# Fitting a nanobody to a helix-turn-helix domain

How can a binder cover oily side chains without stranding the polar groups beside them? Burying a leucine is favorable, but a glutamate or glutamine that loses its water needs a new hydrogen-bond partner. A largely helical site on a helix-turn-helix domain-containing protein from Gammaproteobacteria poses this problem. Every structure and binding verdict here comes from computation, not experiment.

Target: MSNQESYLRLLSESGLTQAQSAELITAVTQRPCSVRTVRSWLADSTKPSARPCPDWAIAALTKGITELSNT

Starting nanobody: QVQLVESGGGLVQPGGSLRLSCAASGIISTLFVAGWYRQAPGKQRELVARSRFDSNIEYADSVKGRFTISRDNDKSTVYLQMNSLKPEDTAVYYCNIKAVYRGTRRIEESWGQGTQVTVSS

Here is the predicted structure of the unmutated complex.
Amino acid sequence: MSNQESYLRLLSESGLTQAQSAELITAVTQRPCSVRTVRSWLADSTKPSARPCPDWAIAALTKGITELSNT
Amino acid sequence: QVQLVESGGGLVQPGGSLRLSCAASGIISTLFVAGWYRQAPGKQRELVARSRFDSNIEYADSVKGRFTISRDNDKSTVYLQMNSLKPEDTAVYYCNIKAVYRGTRRIEESWGQGTQVTVSS
Repeated sequence: MSNQESYLRLLSESGLTQAQSAELITAVTQRPCSVRTVRSWLADSTKPSARPCPDWAIAALTKGITELSNT
Repeated sequence: QVQLVESGGGLVQPGGSLRLSCAASGIISTLFVAGWYRQAPGKQRELVARSRFDSNIEYADSVKGRFTISRDNDKSTVYLQMNSLKPEDTAVYYCNIKAVYRGTRRIEESWGQGTQVTVSS
């Protein structure tokens, strides 16, 4: 499964919007992550704005979702 | 530090209704989790209702169909509508929020100090 497919699956299963996932990644990493960056990771690979989704983004999003599930 | 202010508790007869409110002192940038918990004397605190990620709502079996969690889109307020109240609903009710507030980059977990709900004839 590609990182793009993994990211989309994480959004679907958690119910997060792209904007919310960017906020969560920002909080987990303590570094800015914009919704524009998330959209570039999810863009069709034929578009000039497309960027490969990095492994660290999957790790950060997964960590953030896990932390929110602990109550 | 952000504070949560709970209101709407009180004494009510069986079959009555109450609406609890939980207002945050800061402006919520992103709300990830909002929940209501309750604790009766001598018992462990238990989940009553929880909304995760705006789409995942859980209720304790004992309150399903009677209680509804909601929030105000334009305000940093979470509600618990409590209908058909029973004596076994008597407890201190606590609000829990996990959010990023305006002006911060951190997920913060906040708890209210509790509001008493007493259901008695």

Numbering runs sequentially along each chain rather than following an antibody scheme. Changed residues always belong to the binder, and the partners they touch belong to the target. Each trial modifies the parent sequence, the best design so far.

## Trial 1: S29->R, F32->I, S55->Y

Q: In CDR1, S29 grazes E23, while F32 rests against target L16, Q20, E23, L24 and L68. S55 in CDR2 has no lasting partner. What follows from changing all three?

A: Predicted affinity is much lower, and no reliable binding arrangement emerges. Isoleucine may cover too little of the leucine patch, though the other changes could contribute.

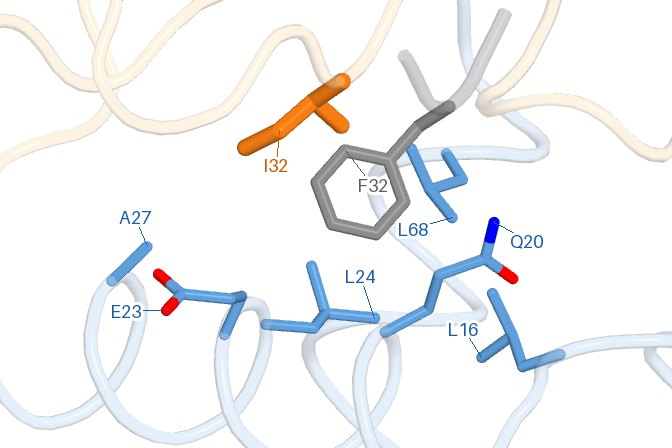
F32->I near target L16, L24 and L68, with old side chains gray, new ones orange and target residues blue. Here and below, any dashes link polar atoms that lie close in one sampled model; the discussion ignores those that don't recur across predictions.

## Trial 2: S29->I, T30->V, F53->I

Q: S29 skims E23, T30 touches Q20 and hydrogen-bonds to E23, and F53 covers target S14, L16 and L68. Do branched hydrocarbons suit these places?

A: This is a poorer predicted binder, with an uncertain placement. Valine lacks threonine's hydroxyl, so leaving E23 unpartnered is one possible cost.

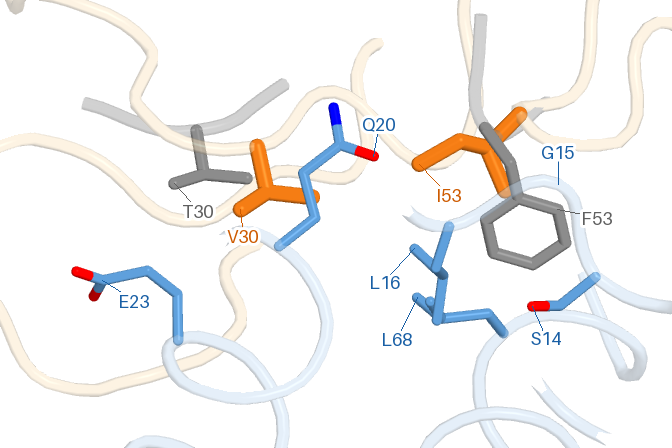
F53->I and T30->V beside target L16, Q20, E23 and L68.

## Trial 3: F53->L, I107->S

Q: F53 lies on target S14, L16 and L68, and I107 in CDR3 meets L24 and A27. How do smaller side chains fare?

A: The variant is far inferior by the score and cannot be placed reliably. Shrinking two hydrophobic contacts together plausibly leaves too little grip.

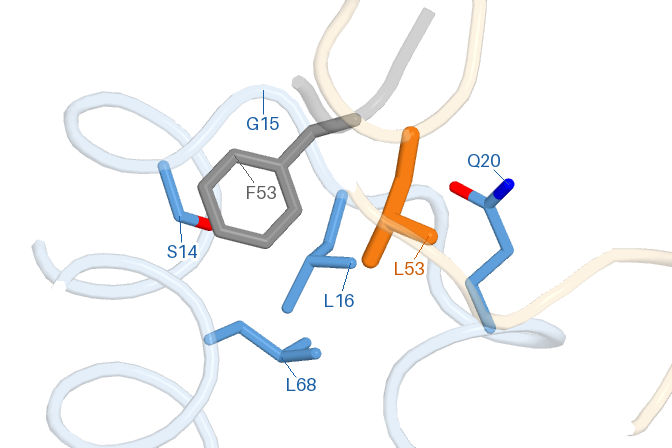
F53->L near target S14, L16 and L68.

## Trial 4: T30->Q, F32->L, F53->Q

Q: T30 bonds to target E23, while F32 and F53 share L16 and L68. What happens when all three are replaced?

A: Predicted affinity falls sharply, and the docking is unresolved. Both rings are gone, and a polar amide probably makes a poor cover for leucines.

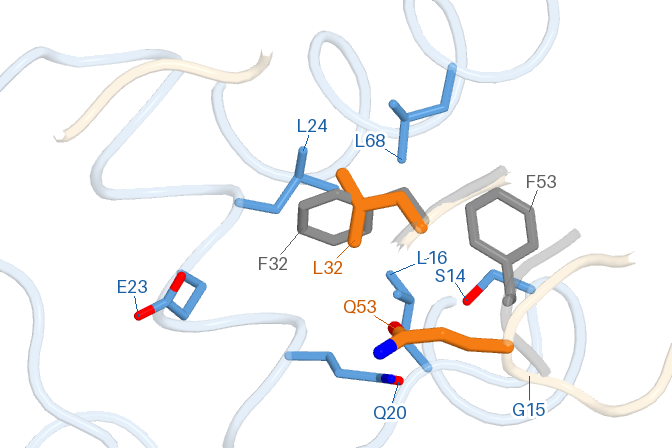
F32->L and F53->Q, laid onto the parent's pose, near target L16, L24 and L68.

## Trial 5: S29->N, L31->V, S55->T

Q: S29 and L31 only brush target E23 and Q20, respectively, and S55 holds nothing steadily. Do modest changes here matter?

A: Predicted affinity is higher, and this becomes the parent sequence. T55 bonds to the S14 backbone and touches G15, N29 still grazes E23, and V31 has no regular partner. Binder R50 and R52 gain bonds to the T71 backbone, while K98 loses its bond to N70. The new anchoring may explain the gain, though no change is isolated.

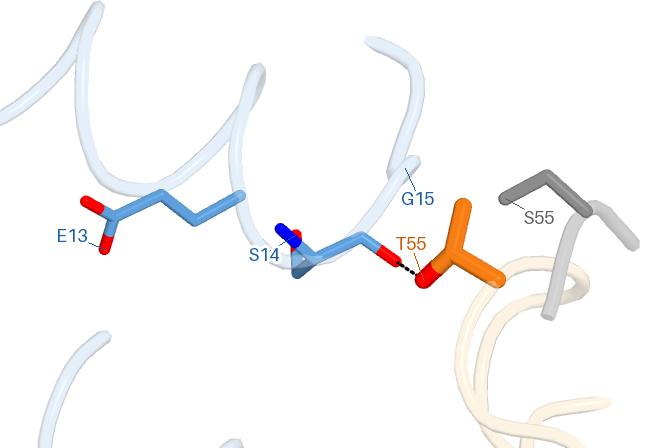
S55->T beside target E13, S14 and G15.

## Trial 6: T30->H, F32->Y, I57->L

Q: T30 now touches target Q20 and E23, F32 covers L16, E23, L24 and L68, and I57 has no steady contact. How does this trio compare?

A: It is inferior by the score. Y32 bonds to E23 and the Q20 backbone but leaves L24, and H30 touches only Q20. Binder R52 loses backbone bonds to L68 and T71, which may offset the gains.

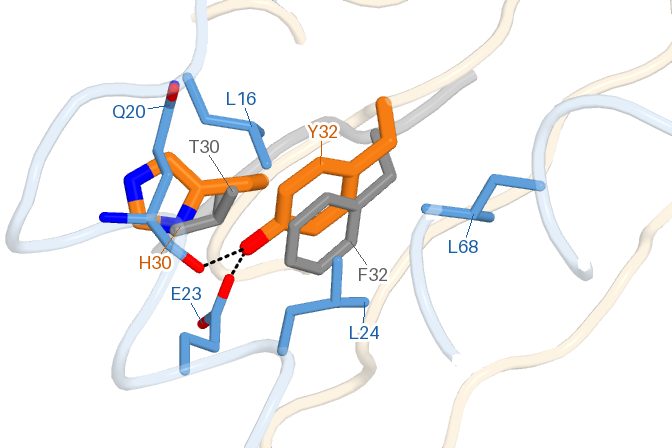
F32->Y and T30->H among target Q20, E23, L24 and L68.

## Trial 7: T30->H, F53->Y, K98->Y

Q: T30 meets target Q20 and E23, and F53 spans S14, L16, I65 and L68. K98 touches L68 and bonds to T71. What do three new rings bring?

A: The result is a much poorer predicted binder. H30 touches only E23, Y53 loses I65, and Y98 keeps its neighbors without the hydrogen bond. These bulky polar rings may fit their places badly.

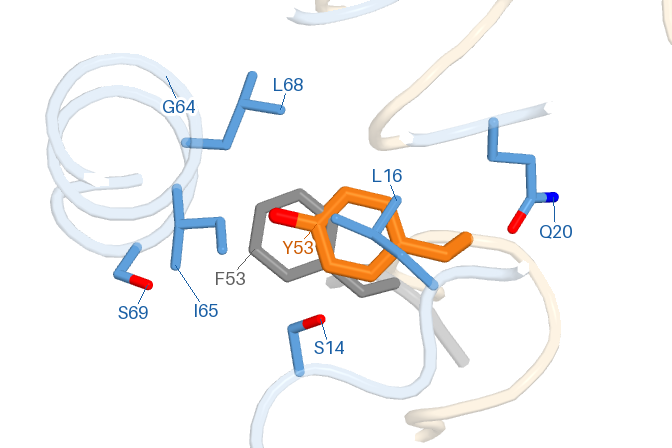
F53->Y near target S14, L16, I65 and L68.

## Trial 8: T30->Q, F53->V, R105->Y

Q: T30 borders target Q20 and E23, F53 covers S14, L16, I65 and L68, and R105 leans on T26 and P32. How is this combination received?

A: Predicted affinity is far lower. Without a dependable model of the complex, the loss cannot be traced to any one change.

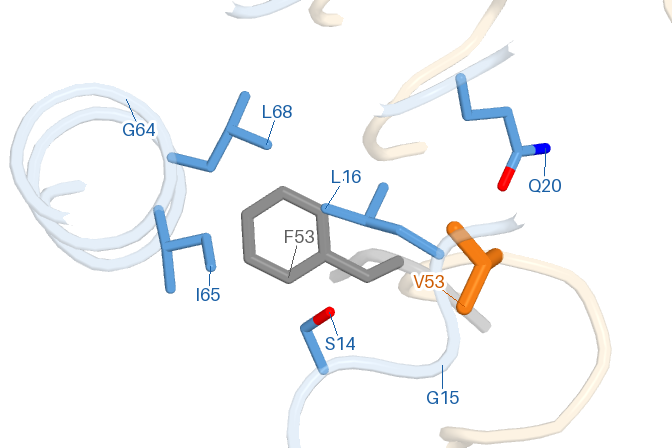
F53->V near target L16, I65 and L68.

## Trial 9: F53->Y, R105->F

Q: F53 sits on the patch around target L16 and L68, and R105 meets T26 and P32. What do tyrosine and phenylalanine do there?

A: By the score, the pair is greatly inferior. Y53 and F105 make backbone hydrogen bonds with target Q20 and Q30, respectively, but their former contacts with I65, T26 and P32 vanish. The new bonds apparently do not repay the lost packing.

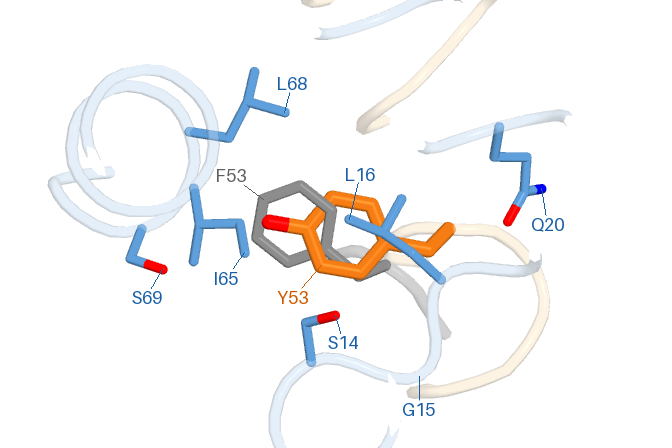
F53->Y beside target L16, Q20, I65 and L68.

## Trial 10: N29->S, R50->N, K98->V

Q: N29 brushes target E23, R50 and K98 both bond to T71, and K98 also touches L68. What comes of shortening them?

A: Predicted affinity is lower. S29 still skims E23, N50 loses contact, and V98 merely touches T71. The target's C-terminal residue loses bonding partners, a likely cost.

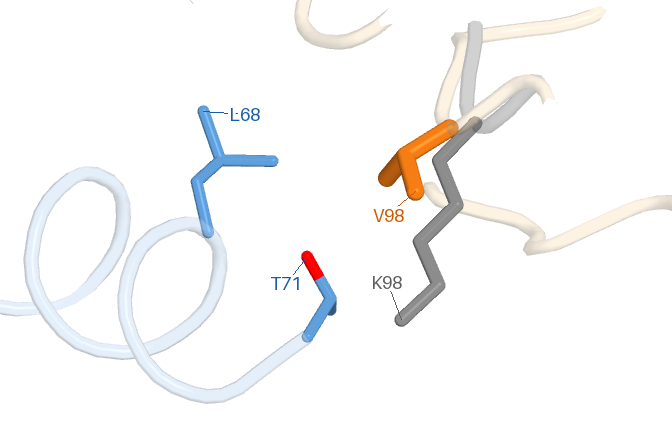
K98->V near target L68 and T71.

## Trial 11: T30->H, F32->Y, N56->K

Q: T30 touches target Q20 and E23, F32 covers E23 and the leucine patch, and N56 has no stable partner. How does the pair from trial 6 fare with a different companion?

A: This design is superior by the score and becomes the parent sequence. H30 bonds to Q20, binder N29 bonds to E23, and K56 just reaches E13. Y32 bonds to E23 and the Q20 backbone, this time keeping L24. Tyrosine seems able to serve oily and polar neighbors together, although trial 6 shows that the pair alone guarantees nothing.

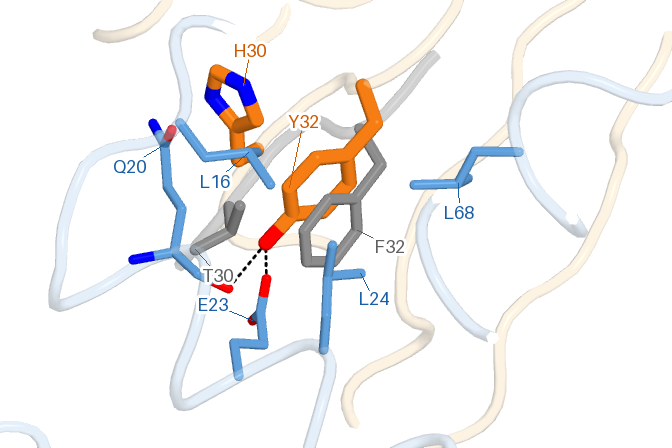
F32->Y and T30->H among target Q20, E23, L24 and L68.

## Trial 12: N29->R, H30->Y

Q: N29 hydrogen-bonds to target E23, and H30 to Q20. What happens with a positive charge and a larger ring?

A: Predicted affinity drops steeply. R29 forms a salt bridge with E23, but binder Y32 loses its bond to that glutamate, and Y30 touches Q20 without bonding. The salt bridge may displace a more useful network.

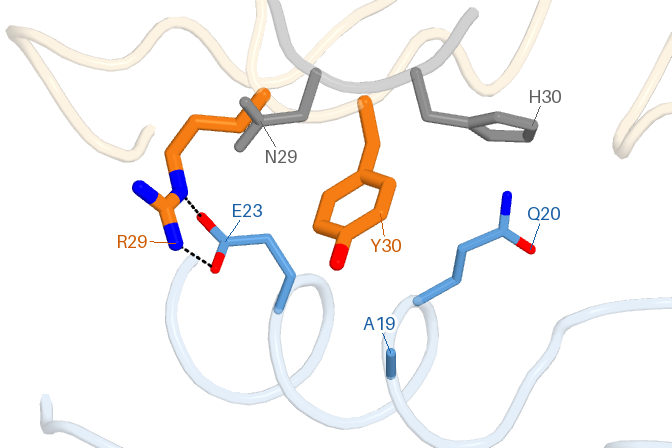
H30->Y and N29->R beside target A19, Q20 and E23.

## Trial 13: R52->N, K98->H

Q: R52 bonds to target S69 and T71. K98 bonds to the E67 and N70 backbones and touches L68 and T71. What do these replacements do?

A: Predicted affinity is essentially unchanged, so the parent sequence stays. N52 hardly reaches S69, and H98 keeps the packing without the bonds. Those hydrogen bonds may be worth little in this parent, perhaps because water competes for them.

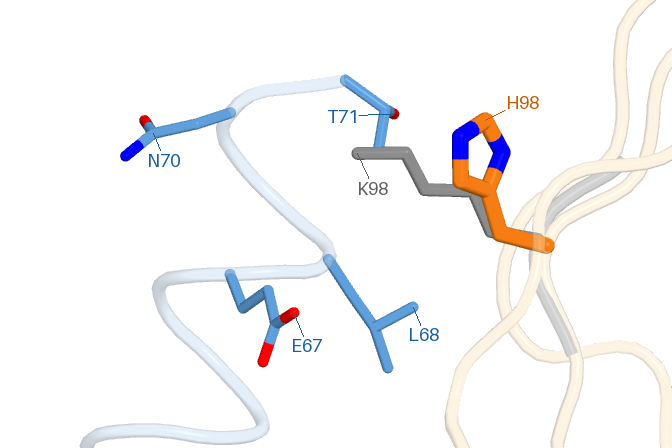
K98->H near target E67, L68, N70 and T71.

## Trial 14: R52->Q, F53->V

Q: R52 bonds to target S69 and T71, while F53 covers S14, L16, I65 and L68. What does trimming both do?

A: It yields a better predicted binder and a new parent sequence. Q52 has no steady partner, V53 keeps S14, L16 and L68, and binder D54 now touches S14. Smaller residues may let CDR2 settle differently. Valine also appears in the unsuccessful trial 8, so context seems to matter.

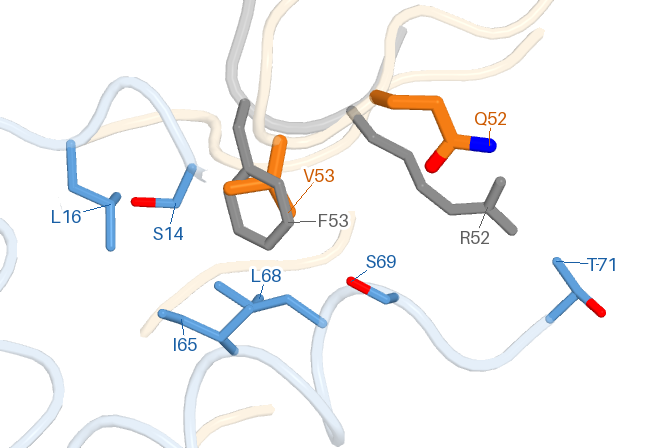
F53->V and R52->Q near target S14, L16, L68 and S69.

## Trial 15: A34->G, V53->F, I57->L

Q: V53 touches target S14, L16 and L68, while A34 and I57 make no sustained contact. What if the ring returns alongside these two changes?

A: The variant is inferior by the score. F53 regains I65 but loses L16, and binder D54 leaves S14. Valine may fit this loop better, though G34 and L57, still without contacts, could act indirectly.

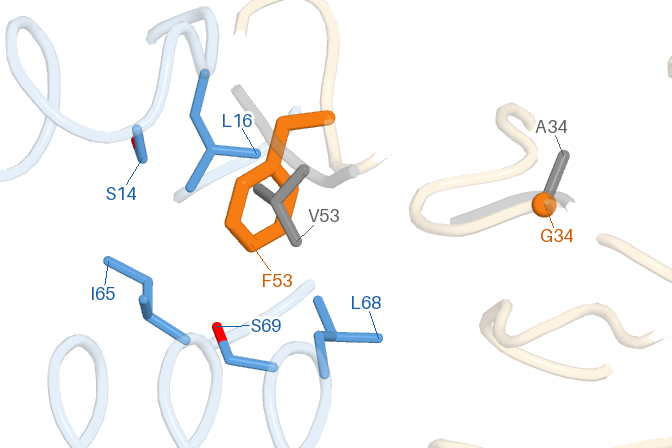
V53->F and A34->G near target S14, L16, I65 and L68.

## Trial 16: N29->Y, V33->F, K98->R

Q: N29 bonds to target E23, V33 touches L68, and K98 bonds to the L68 and N70 backbones. How do larger residues perform?

A: They make a far poorer predicted binder. Y29 keeps the E23 bond, F33 adds S69, and R98 bonds to the E67 and N70 backbones. However, binder H30 and Y32 lose their side-chain bonds to Q20 and E23, suggesting that the bulk shifts CDR1.

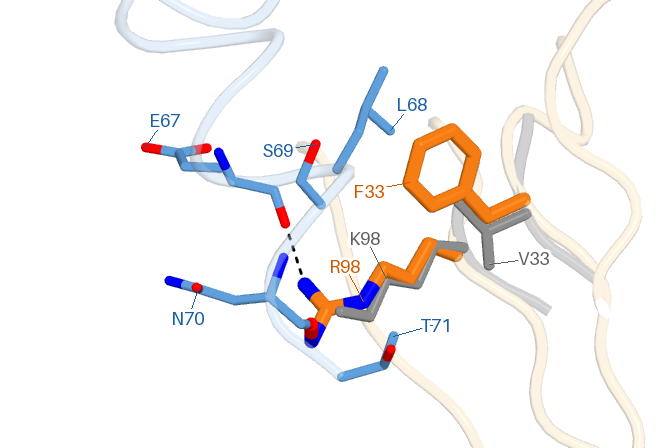
K98->R and V33->F near target E67, L68, S69 and N70.

## Trial 17: Y32->I, V100->R, R106->K

Q: Y32 covers the leucine patch and bonds to target Q20 and E23. V100 touches E23 and A27, and R106 meets Q30. What follows from replacing them?

A: Predicted affinity is much lower, and no trustworthy complex forms. As in trials 1 and 4, the ring at binder position 32 is missing, which suggests that it matters, although it is never removed alone.

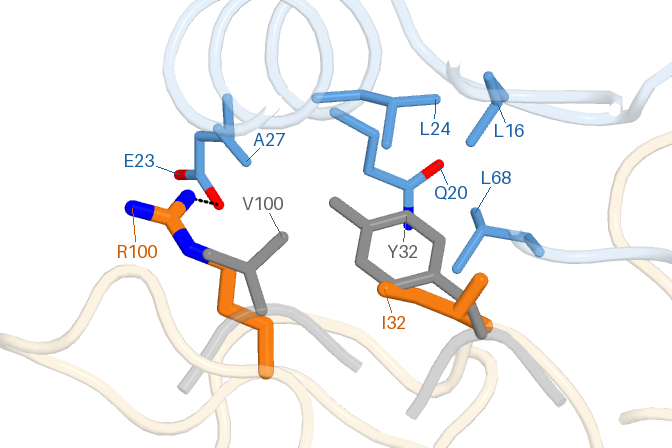
Y32->I and V100->R near target E23, L24, A27 and L68.

## Trial 18: R50->V, R105->Y

Q: R50 now only grazes target T71, and the backbone of R105 bonds to Q30. What is the effect of exchanging both arginines?

A: The design is far inferior by the score. V50 has no lasting contact, while Y105 keeps the Q30 bond and adds T26. These contacts do not explain so large a loss.

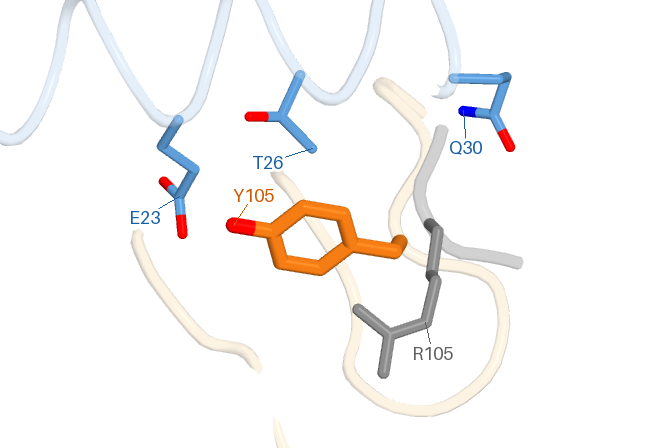
R105->Y near target E23, T26 and Q30.

## The resulting design

The best design comes from trial 14 and carries the changes of trials 5, 11 and 14. Its predicted affinity is far higher than at the start, and its interface is modelled with confidence.

Final nanobody: QVQLVESGGGLVQPGGSLRLSCAASGIINHVYVAGWYRQAPGKQRELVARSQVDTKIEYADSVKGRFTISRDNDKSTVYLQMNSLKPEDTAVYYCNIKAVYRGTRRIEESWGQGTQVTVSS

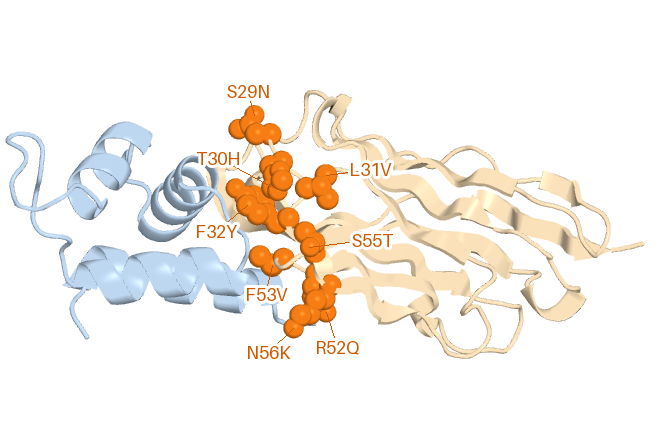
The whole final complex, with the target pale blue, the binder pale orange and side chains that differ from the start as orange spheres.

## What this target wants

The predictions favor hydrophobic cover for target L16, L24 and L68, with hydrogen bonds to neighboring Q20 and E23. Binder position 32 serves both needs and appears to want an aromatic ring, with tyrosine in the best design. Binder N29 and H30 complete the polar network, while V33, V53, V100 and I107 supply compact hydrocarbon packing. Binder K98 bonds to the backbone near the target's C-terminus, though histidine is tolerated alongside N52.

The predictions disfavor designs with an aliphatic residue at binder position 32, arginine or tyrosine at 29, a polar side chain at 53, or an aromatic replacement for R105. Because changes always come in groups, these preferences remain inferences. An added salt bridge or contact seems a poor bargain when it unsettles the network around target Q20 and E23.